Interviewer: The target is a STAS/SEC14 domain-containing protein from Cytophagales: MPRVQLSAPDNRYFTSYFDEELKLYEIVWHEESEKMDEEEYKALMLNDRDLLTQYYHKVNYIIINLVHRLHTMSPELQDWSSAHISPTFVNHLGVFKVAVVNSKDFSTQFSIEQALEEDNVTEEMVKIRYFDEEQEARSWLLGL

The starting design is an 80-residue minibinder: MTPKQRRALERLFRFYQPLREEIEAELAAGGRGSGIAERKFDIFLQFIARYLERYGLSPEARELFRKAEELAPLMERLRA

This is the structural model for those sequences.
């Protein structure tokens, strides 16, 4: 079976998928993310977290496609994510590899690198790599 | 300093030049402040403050703050 879409059809900020055979969570960000406020960010990320927890139970890999993302995480939103998102993905669902496809927007890229590298749970438990191209990210992530 | 701290510092130094270029481009286009460069400037200040909070004051941290202050006059022109 191909991957299933987790994100709602009207989510204009990102489209997310889960491939149950690969145990791969994919999130593809869109330019409209520039308009996203922090409460929308929290709600949408919690929704994906909860769907993965309730229906799929195990995630090994994450690929984050930032190519078109224009949302920059504040330090406080990074703290929120470290408290509410990464522990579930890492400790409960079991994620151990994350591939990032780099943003063209310098502030977006900075905020994501900082969020991942300053997150204690992720730093200790997860291998993270950054790539300019999606195919390279996917190959590394899946061992191909 | 640790490799993690050095990487964090280097990221912040790399933030400065593209931000300055965006501010200057908006000024050159006769912009009244589209809001994009201003938001990035504000978040740059927040990241510098977080670096200081996490790693403490150092000559490099003071230089980051001085670089952000170099942008303040440009931001005042953009906001006007």
């Amino acid at each position: 079976m191909p991957r299933v879409q987790l994100s709602a059809p009207d989510n204009r900020y990102f489209t997310s998928y889960f491939d149950e055979e690969l145990k791969l969570y994919e999130i593809v960000w869109h330019e409209e993310s520039e308009k996203m406020d922090e409460e929308e960010y929290k709600a949408l990320m919690l929704n994906d977290r909860d769907l993965l927890t309730q229906y799929y139970h195990k995630v090994n890999y994450i690929i984050i496609n930032l190519v078109h993302r224009l949302h920059t995480m504040s330090p406080e939103l990074q703290d929120w994510s470290s408290a509410h998102i990464s522990p579930t993905f890492v400790n409960h669902l079991g994620v151990f590899k994350v591939a990032v496809v780099n943003s063209k927007d310098f502030s977006t890229q900075f905020s994501i690198e900082q969020a991942l590298e300053e997150d204690n749970v992720t730093e200790e438990m997860v291998k993270i790599r950054y790539f300019d191209e999606e195919q390279e990210a996917r190959s590394w992530l899946l061992g191909l | 300093m640790t490799p993690k701290q050095r990487r964090a510092l280097e990221r912040l130094f790399r933030f400065y030049q593209p931000l300055r270029e965006e501010i200057e481009a908006e000024l050159a286009a006769g912009g009244r402040g589209s809001g994009i460069a201003e938001r990035k400037f504000d978040i740059f200040l927040q990241f510098i403050a977080r670096y200081l909070e996490r790693y403490g004051l150092s000559p490099e941290a003071r230089e980051l703050f001085r670089k952000a202050e170099e942008l303040a006059p440009l931001m005042e022109r953009l906001r006007a």

Where do they meet?

Designer: The binder's first two helices cover target Phe106, Ser107 and Phe110 and the stretch from Thr72 to Pro75. Around this patch, the binder's lysines and arginines pair with acidic target residues. None of these binders has been made or assayed, so all structures and outcomes are predictions.

Interviewer: The first step is L19I with Q46V. Binder Leu19 touches target Phe106, and binder Gln46 touches target Pro75. How does the variant stack up against the start, our baseline?

Designer: Far behind on predicted binding. Val46 still meets Pro75, but Ile19 makes no lasting contact, and binder Lys4 and Arg7 each lose a salt bridge. Both replacements branch near the backbone, which may suit these helices poorly.

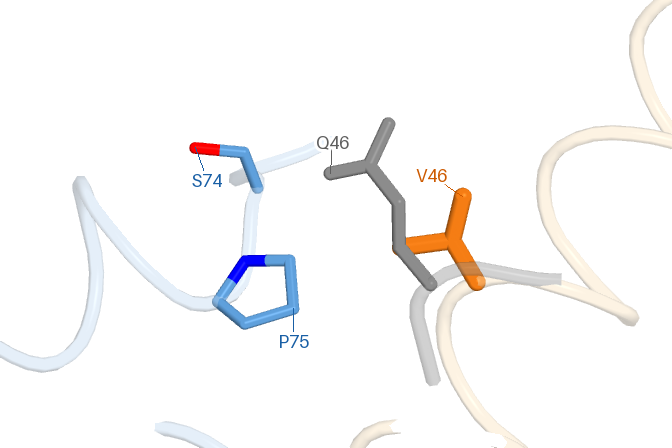
Q46V beside target Ser74 and Pro75, with the old side chain gray, the new one orange and target residues blue. The close-ups each come from a single predicted structure, whose polar contacts are dashed; the text follows the consensus of the predictions, so the two can differ.

Interviewer: Could K4Q, F15L and I36V give a tighter hold? In the binder, Lys4 pairs with target Glu118 and Glu123, Phe15 spans target Phe106, Ser107 and Phe110, and Ile36 meets target Glu34.

Designer: No, a much looser hold is predicted. Val36 keeps its contact, but Gln4 cannot form the salt bridges, and binder positions 15, 19 and 40 all lose Phe106. Either loss could matter.

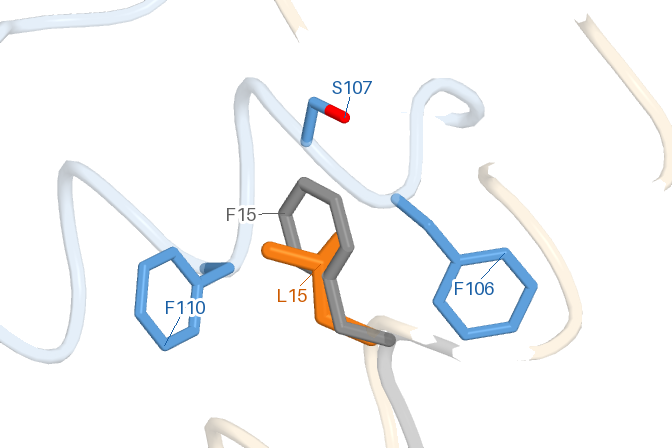
F15L with target Phe106, Ser107 and Phe110.

Interviewer: Binder Arg11 lies along target Phe110, Glu113 and Gln114 and pairs with Glu117, while binder Ile43 rests on target Thr72 and Ser74. How do R11G and I43A affect the bound state?

Designer: It is predicted to be destabilised. Both small residues only graze the target, so lost packing and the missing salt bridge are plausible causes.

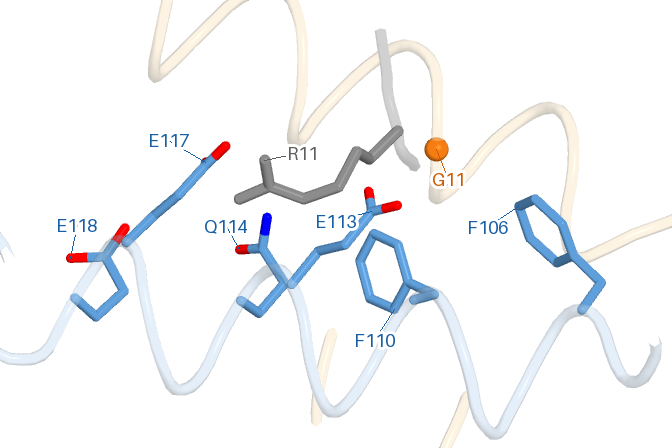
R11G with target Phe106, Phe110, Glu113, Gln114, Glu117 and Glu118.

Interviewer: I36K and F47M change helix 2, where Ile36 meets target Glu34 and Phe47 sits among target Pro75, Gln78, Phe110 and Gln114. How does this compare with the baseline?

Designer: Its computed binding falls far behind. Lys36 forms a salt bridge with Glu34, but Met47 reaches only target Ser111. I suspect the missing ring, though the mutations come together.

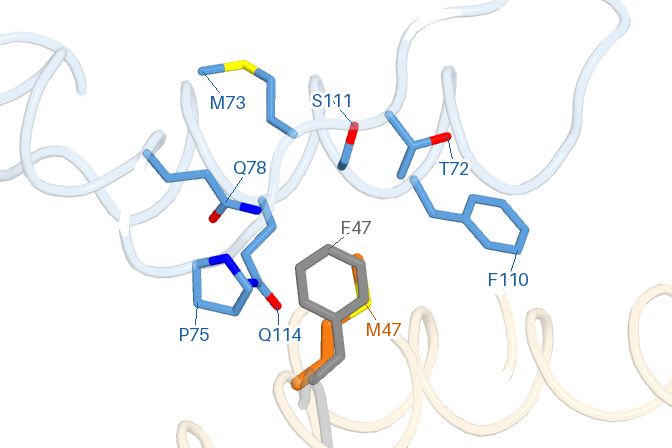
F47M with target residues including Pro75, Gln78, Phe110, Ser111 and Gln114.

Interviewer: Could I36R alone, replacing that isoleucine beside target Glu34, tighten the hold?

Designer: Yes, the predicted hold is tighter, and this becomes the baseline. Arg36 forms a salt bridge with Glu34, and a positive charge probably suits that acid better than a hydrocarbon does. Lysine makes the same bridge, which casts further suspicion on F47M.

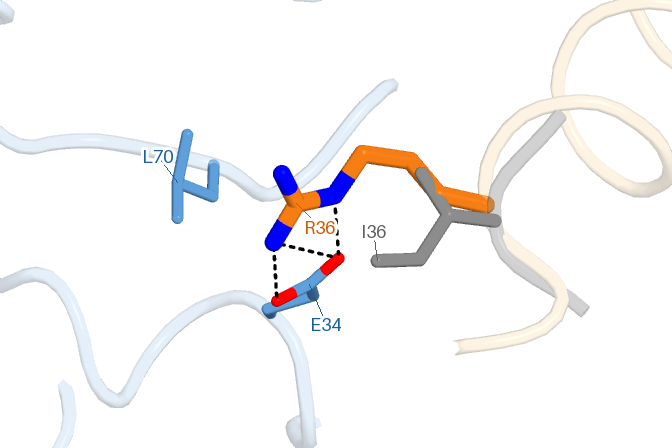
I36R with target Glu34 and Leu70.

Interviewer: What do F15Q and K40M do to the bound state? Binder Phe15 covers the central patch, and binder Lys40 pairs with target Asp105 while touching Phe106 and Ser107.

Designer: The modelled complex is strongly destabilised. Gln15 loses Ser107, Met40 keeps only Ser107, and binder Leu19 leaves Phe106. Thinner cover over Phe106 may outweigh the polar contacts gained elsewhere.

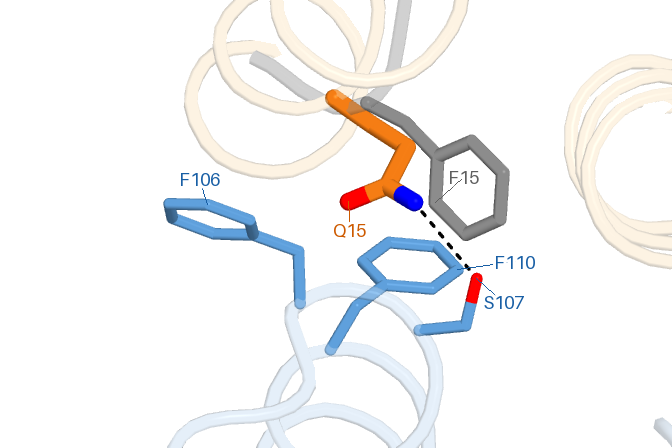
F15Q with target Phe106, Ser107 and Phe110.

Interviewer: Binder Arg11 now pairs with target Glu117 and Glu118, and binder Arg50 with target Asp79 while touching Pro75. Where do R11M and R50K leave the design?

Designer: Far behind the baseline, by prediction. Met11 still lies against target Phe110 but forms no salt bridge, and Lys50 keeps Asp79 but loses Pro75. Packing alone may be insufficient at position 11.

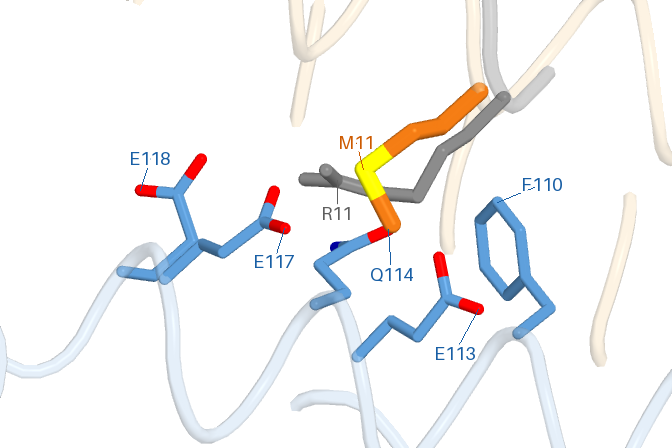
R11M with target Phe110, Glu113, Gln114, Glu117 and Glu118.

Interviewer: Could F15I, replacing the ring over target Phe106, Ser107 and Phe110, strengthen the grip?

Designer: No, a looser grip is expected. Ile15 touches both phenylalanines but misses Ser107. Like leucine and glutamine, it covers only part of the patch, which suggests that a broad ring fits best.

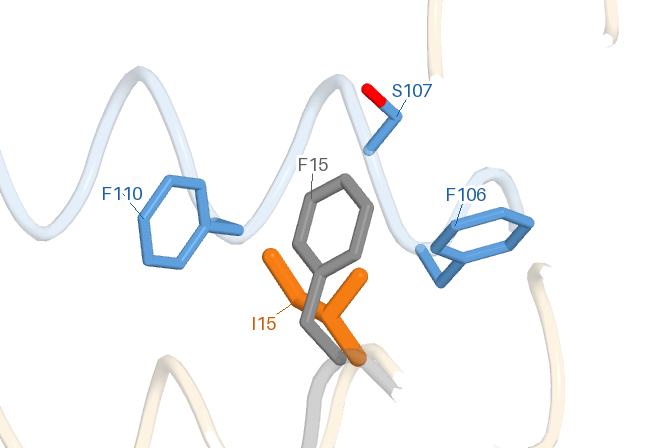
F15I with target Phe106, Ser107 and Phe110.

Interviewer: Binder Pro18, in helix 1, touches target Phe106. How would you characterise the impact of P18A?

Designer: The predicted bound state is essentially unaltered, so the baseline stays. Ala18 also touches Phe106, a contact that apparently doesn't require proline.

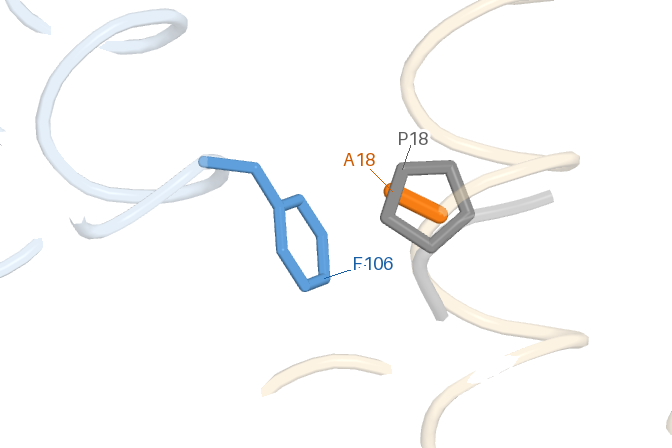
P18A with target Phe106.

Interviewer: How does the binder fare with F15Y, K40Y and F65L? Its Phe15 and Lys40 share target Phe106 and Ser107, Lys40 pairs with target Asp105, and its Phe65, in helix 3, is off the interface.

Designer: It moves ahead on predicted binding, and all three mutations carry forward. Tyr15 keeps the patch covered and hydrogen-bonds to Ser107. Tyr40 hydrogen-bonds to Asp105 while lying against Phe106 and Ser107, and Leu65 stays off the target. Tyrosine's ring and hydroxyl may suit this mixed surface, but this step cannot assign credit.

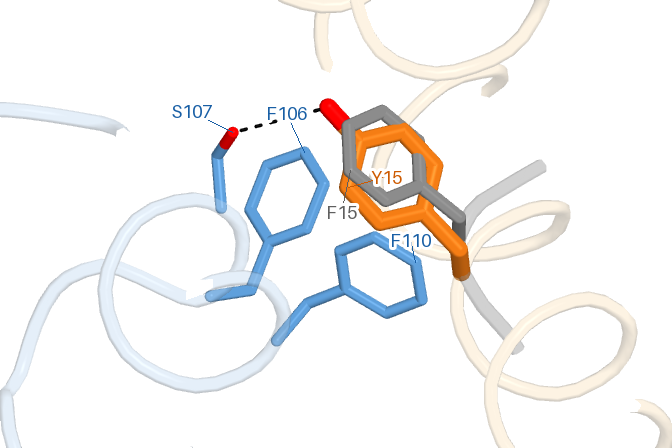
F15Y with target Phe106, Ser107 and Phe110.

Interviewer: Could P18D with I43Y give a tighter hold? Binder Pro18 meets target Phe106, and binder Ile43 now touches only target Thr72.

Designer: Yes, the computed hold tightens, making this the baseline. Asp18 stays against Phe106, while Tyr43 rests on target Thr72 and Ser74 and hydrogen-bonds to the Thr72 backbone. The longer side chain may anchor that loop better.

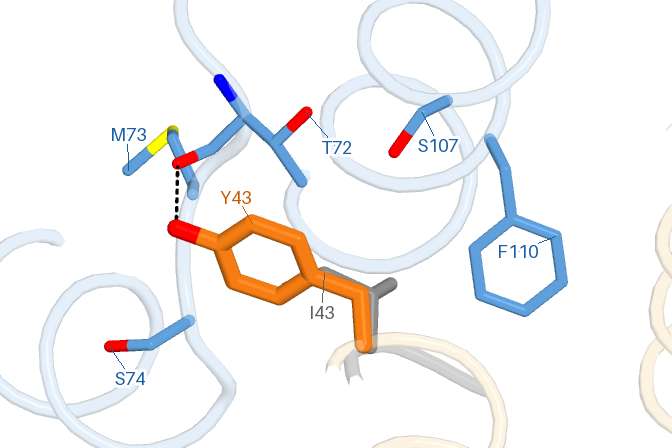
I43Y with target Thr72, Met73, Ser74, Ser107 and Phe110.

Interviewer: What is the impact of D18A, F44P and Y55H? In the binder, Asp18 touches target Phe106, Phe44 has no regular target partner, and Tyr55 hydrogen-bonds to target Glu118.

Designer: A large destabilisation is predicted. Ala18 and His55 keep those contacts, but binder Arg7 and Arg11 lose their bridges to target Glu117. Pro44, still off the target, could distort helix 2 and shift the interface.

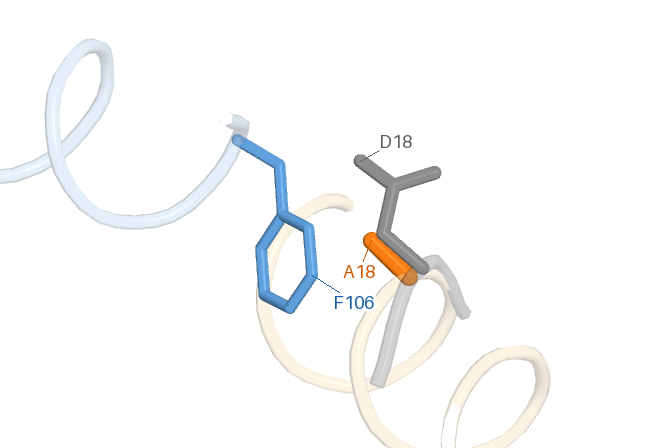
D18A with target Phe106.

Interviewer: And D18A alone, at that same contact with target Phe106: how does it stack up?

Designer: Roughly level in predicted binding, so Asp18 stays. Alanine keeps the contact. This points to I43Y for the earlier gain, and away from D18A for the previous step's drop.

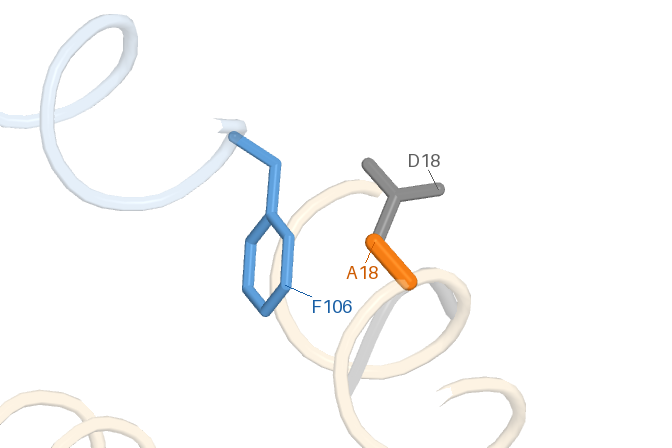
D18A with target Phe106.

Interviewer: Binder Tyr15 covers the central patch and hydrogen-bonds to target Ser107. Could Y15F tighten the hold?

Designer: No, the expected hold stays similar, and Tyr15 remains. Phe15 loses the hydrogen bond but covers the same residues, so the ring seems to be what counts. That leaves K40Y as the likelier contributor to its step's gain, although F65L isn't excluded.

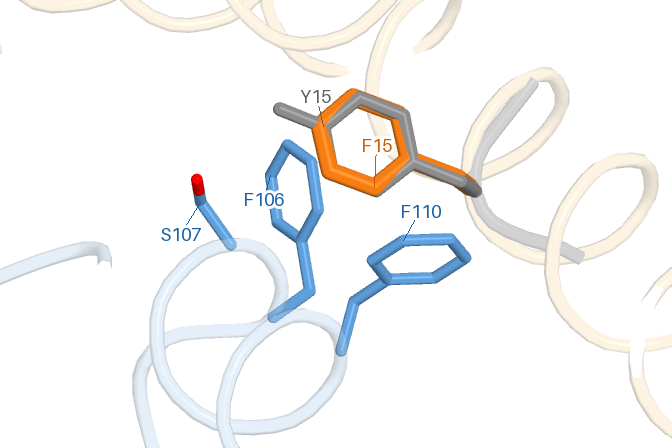
Y15F with target Phe106, Ser107 and Phe110.

Interviewer: How do Y55H, R62E and R66E affect the bound state? Binder Tyr55 hydrogen-bonds to target Glu118, while both arginines sit in helix 3, off the interface.

Designer: It is about unchanged in the prediction, and none is kept. The new residues make no consistent target contact, though binder Arg50 gains a bridge to Glu118 that may compensate. With His55 tolerated here, F44P looks the likelier cause of the earlier drop.

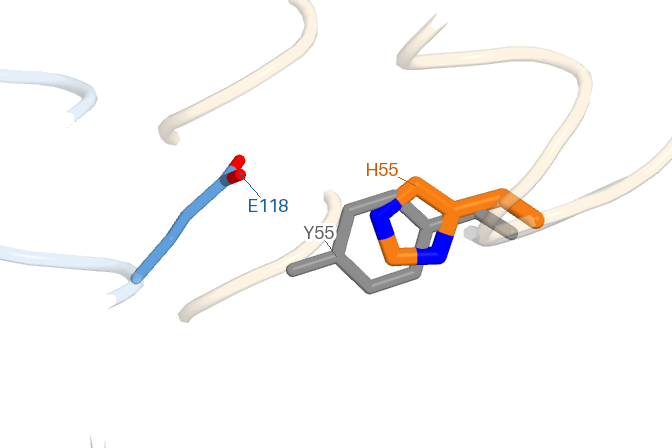
Y55H with target Glu118.

Interviewer: How does Y15I with F47D compare with the baseline? Binder Tyr15 spans target Phe106, Ser107 and Phe110, and binder Phe47 now touches target Thr72, Pro75, Phe110 and Ser111.

Designer: It is predicted to fall far behind. The binder can't be placed reliably, so contacts offer no explanation. Removing both rings and putting a charge against a largely nonpolar surface is plausibly too costly.

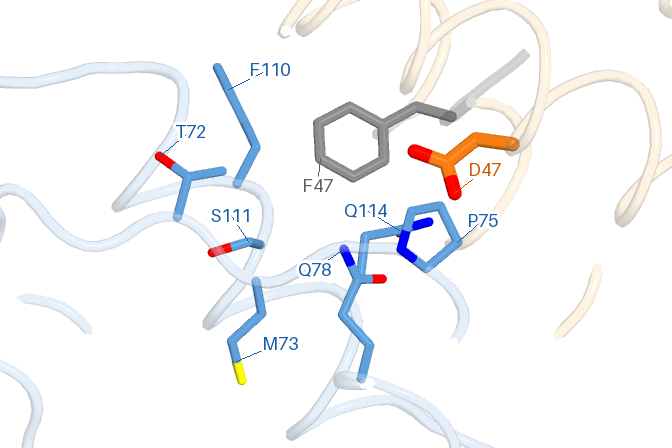
F47D with target residues including Thr72, Pro75, Phe110 and Ser111.

Interviewer: Which design comes out best overall?

Designer: The one carrying F15Y, P18D, I36R, K40Y, I43Y and F65L: MTPKQRRALERLFRYYQDLREEIEAELAAGGRGSGRAERYFDYFLQFIARYLERYGLSPEARELLRKAEELAPLMERLRA

Its predicted binding is far better than the start's, and its interface is modelled with confidence.

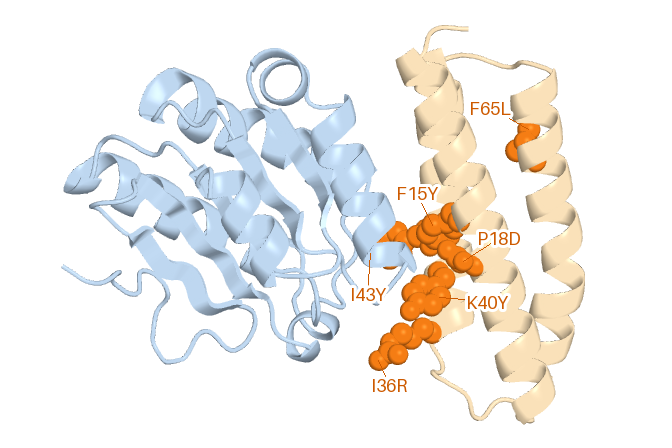
The final complex, with the target pale blue, the binder pale orange and side chains that differ from the start as orange spheres.

Interviewer: So what does this target want from a binder?

Designer: The predictions favor an aromatic centre. Binder position 15 takes phenylalanine or tyrosine, spanning target Phe106, Ser107 and Phe110. Combined mutations also support binder Phe47 against target Pro75 and Phe110, and tyrosines at 40 and 43, which hydrogen-bond to target Asp105 and the Thr72 backbone.

Around that centre they favor positive charge, most clearly binder Arg36 beside target Glu34, and probably binder Lys4, Arg11 and Arg50 facing target Glu118, Glu117 and Asp79. Binder position 18 tolerates proline, alanine or aspartate. They argue against a nonaromatic residue at 15 and, less directly, against losing the ring at 47, stripping the rim of its charges, pairing Ile19 with Val46, or putting proline inside helix 2.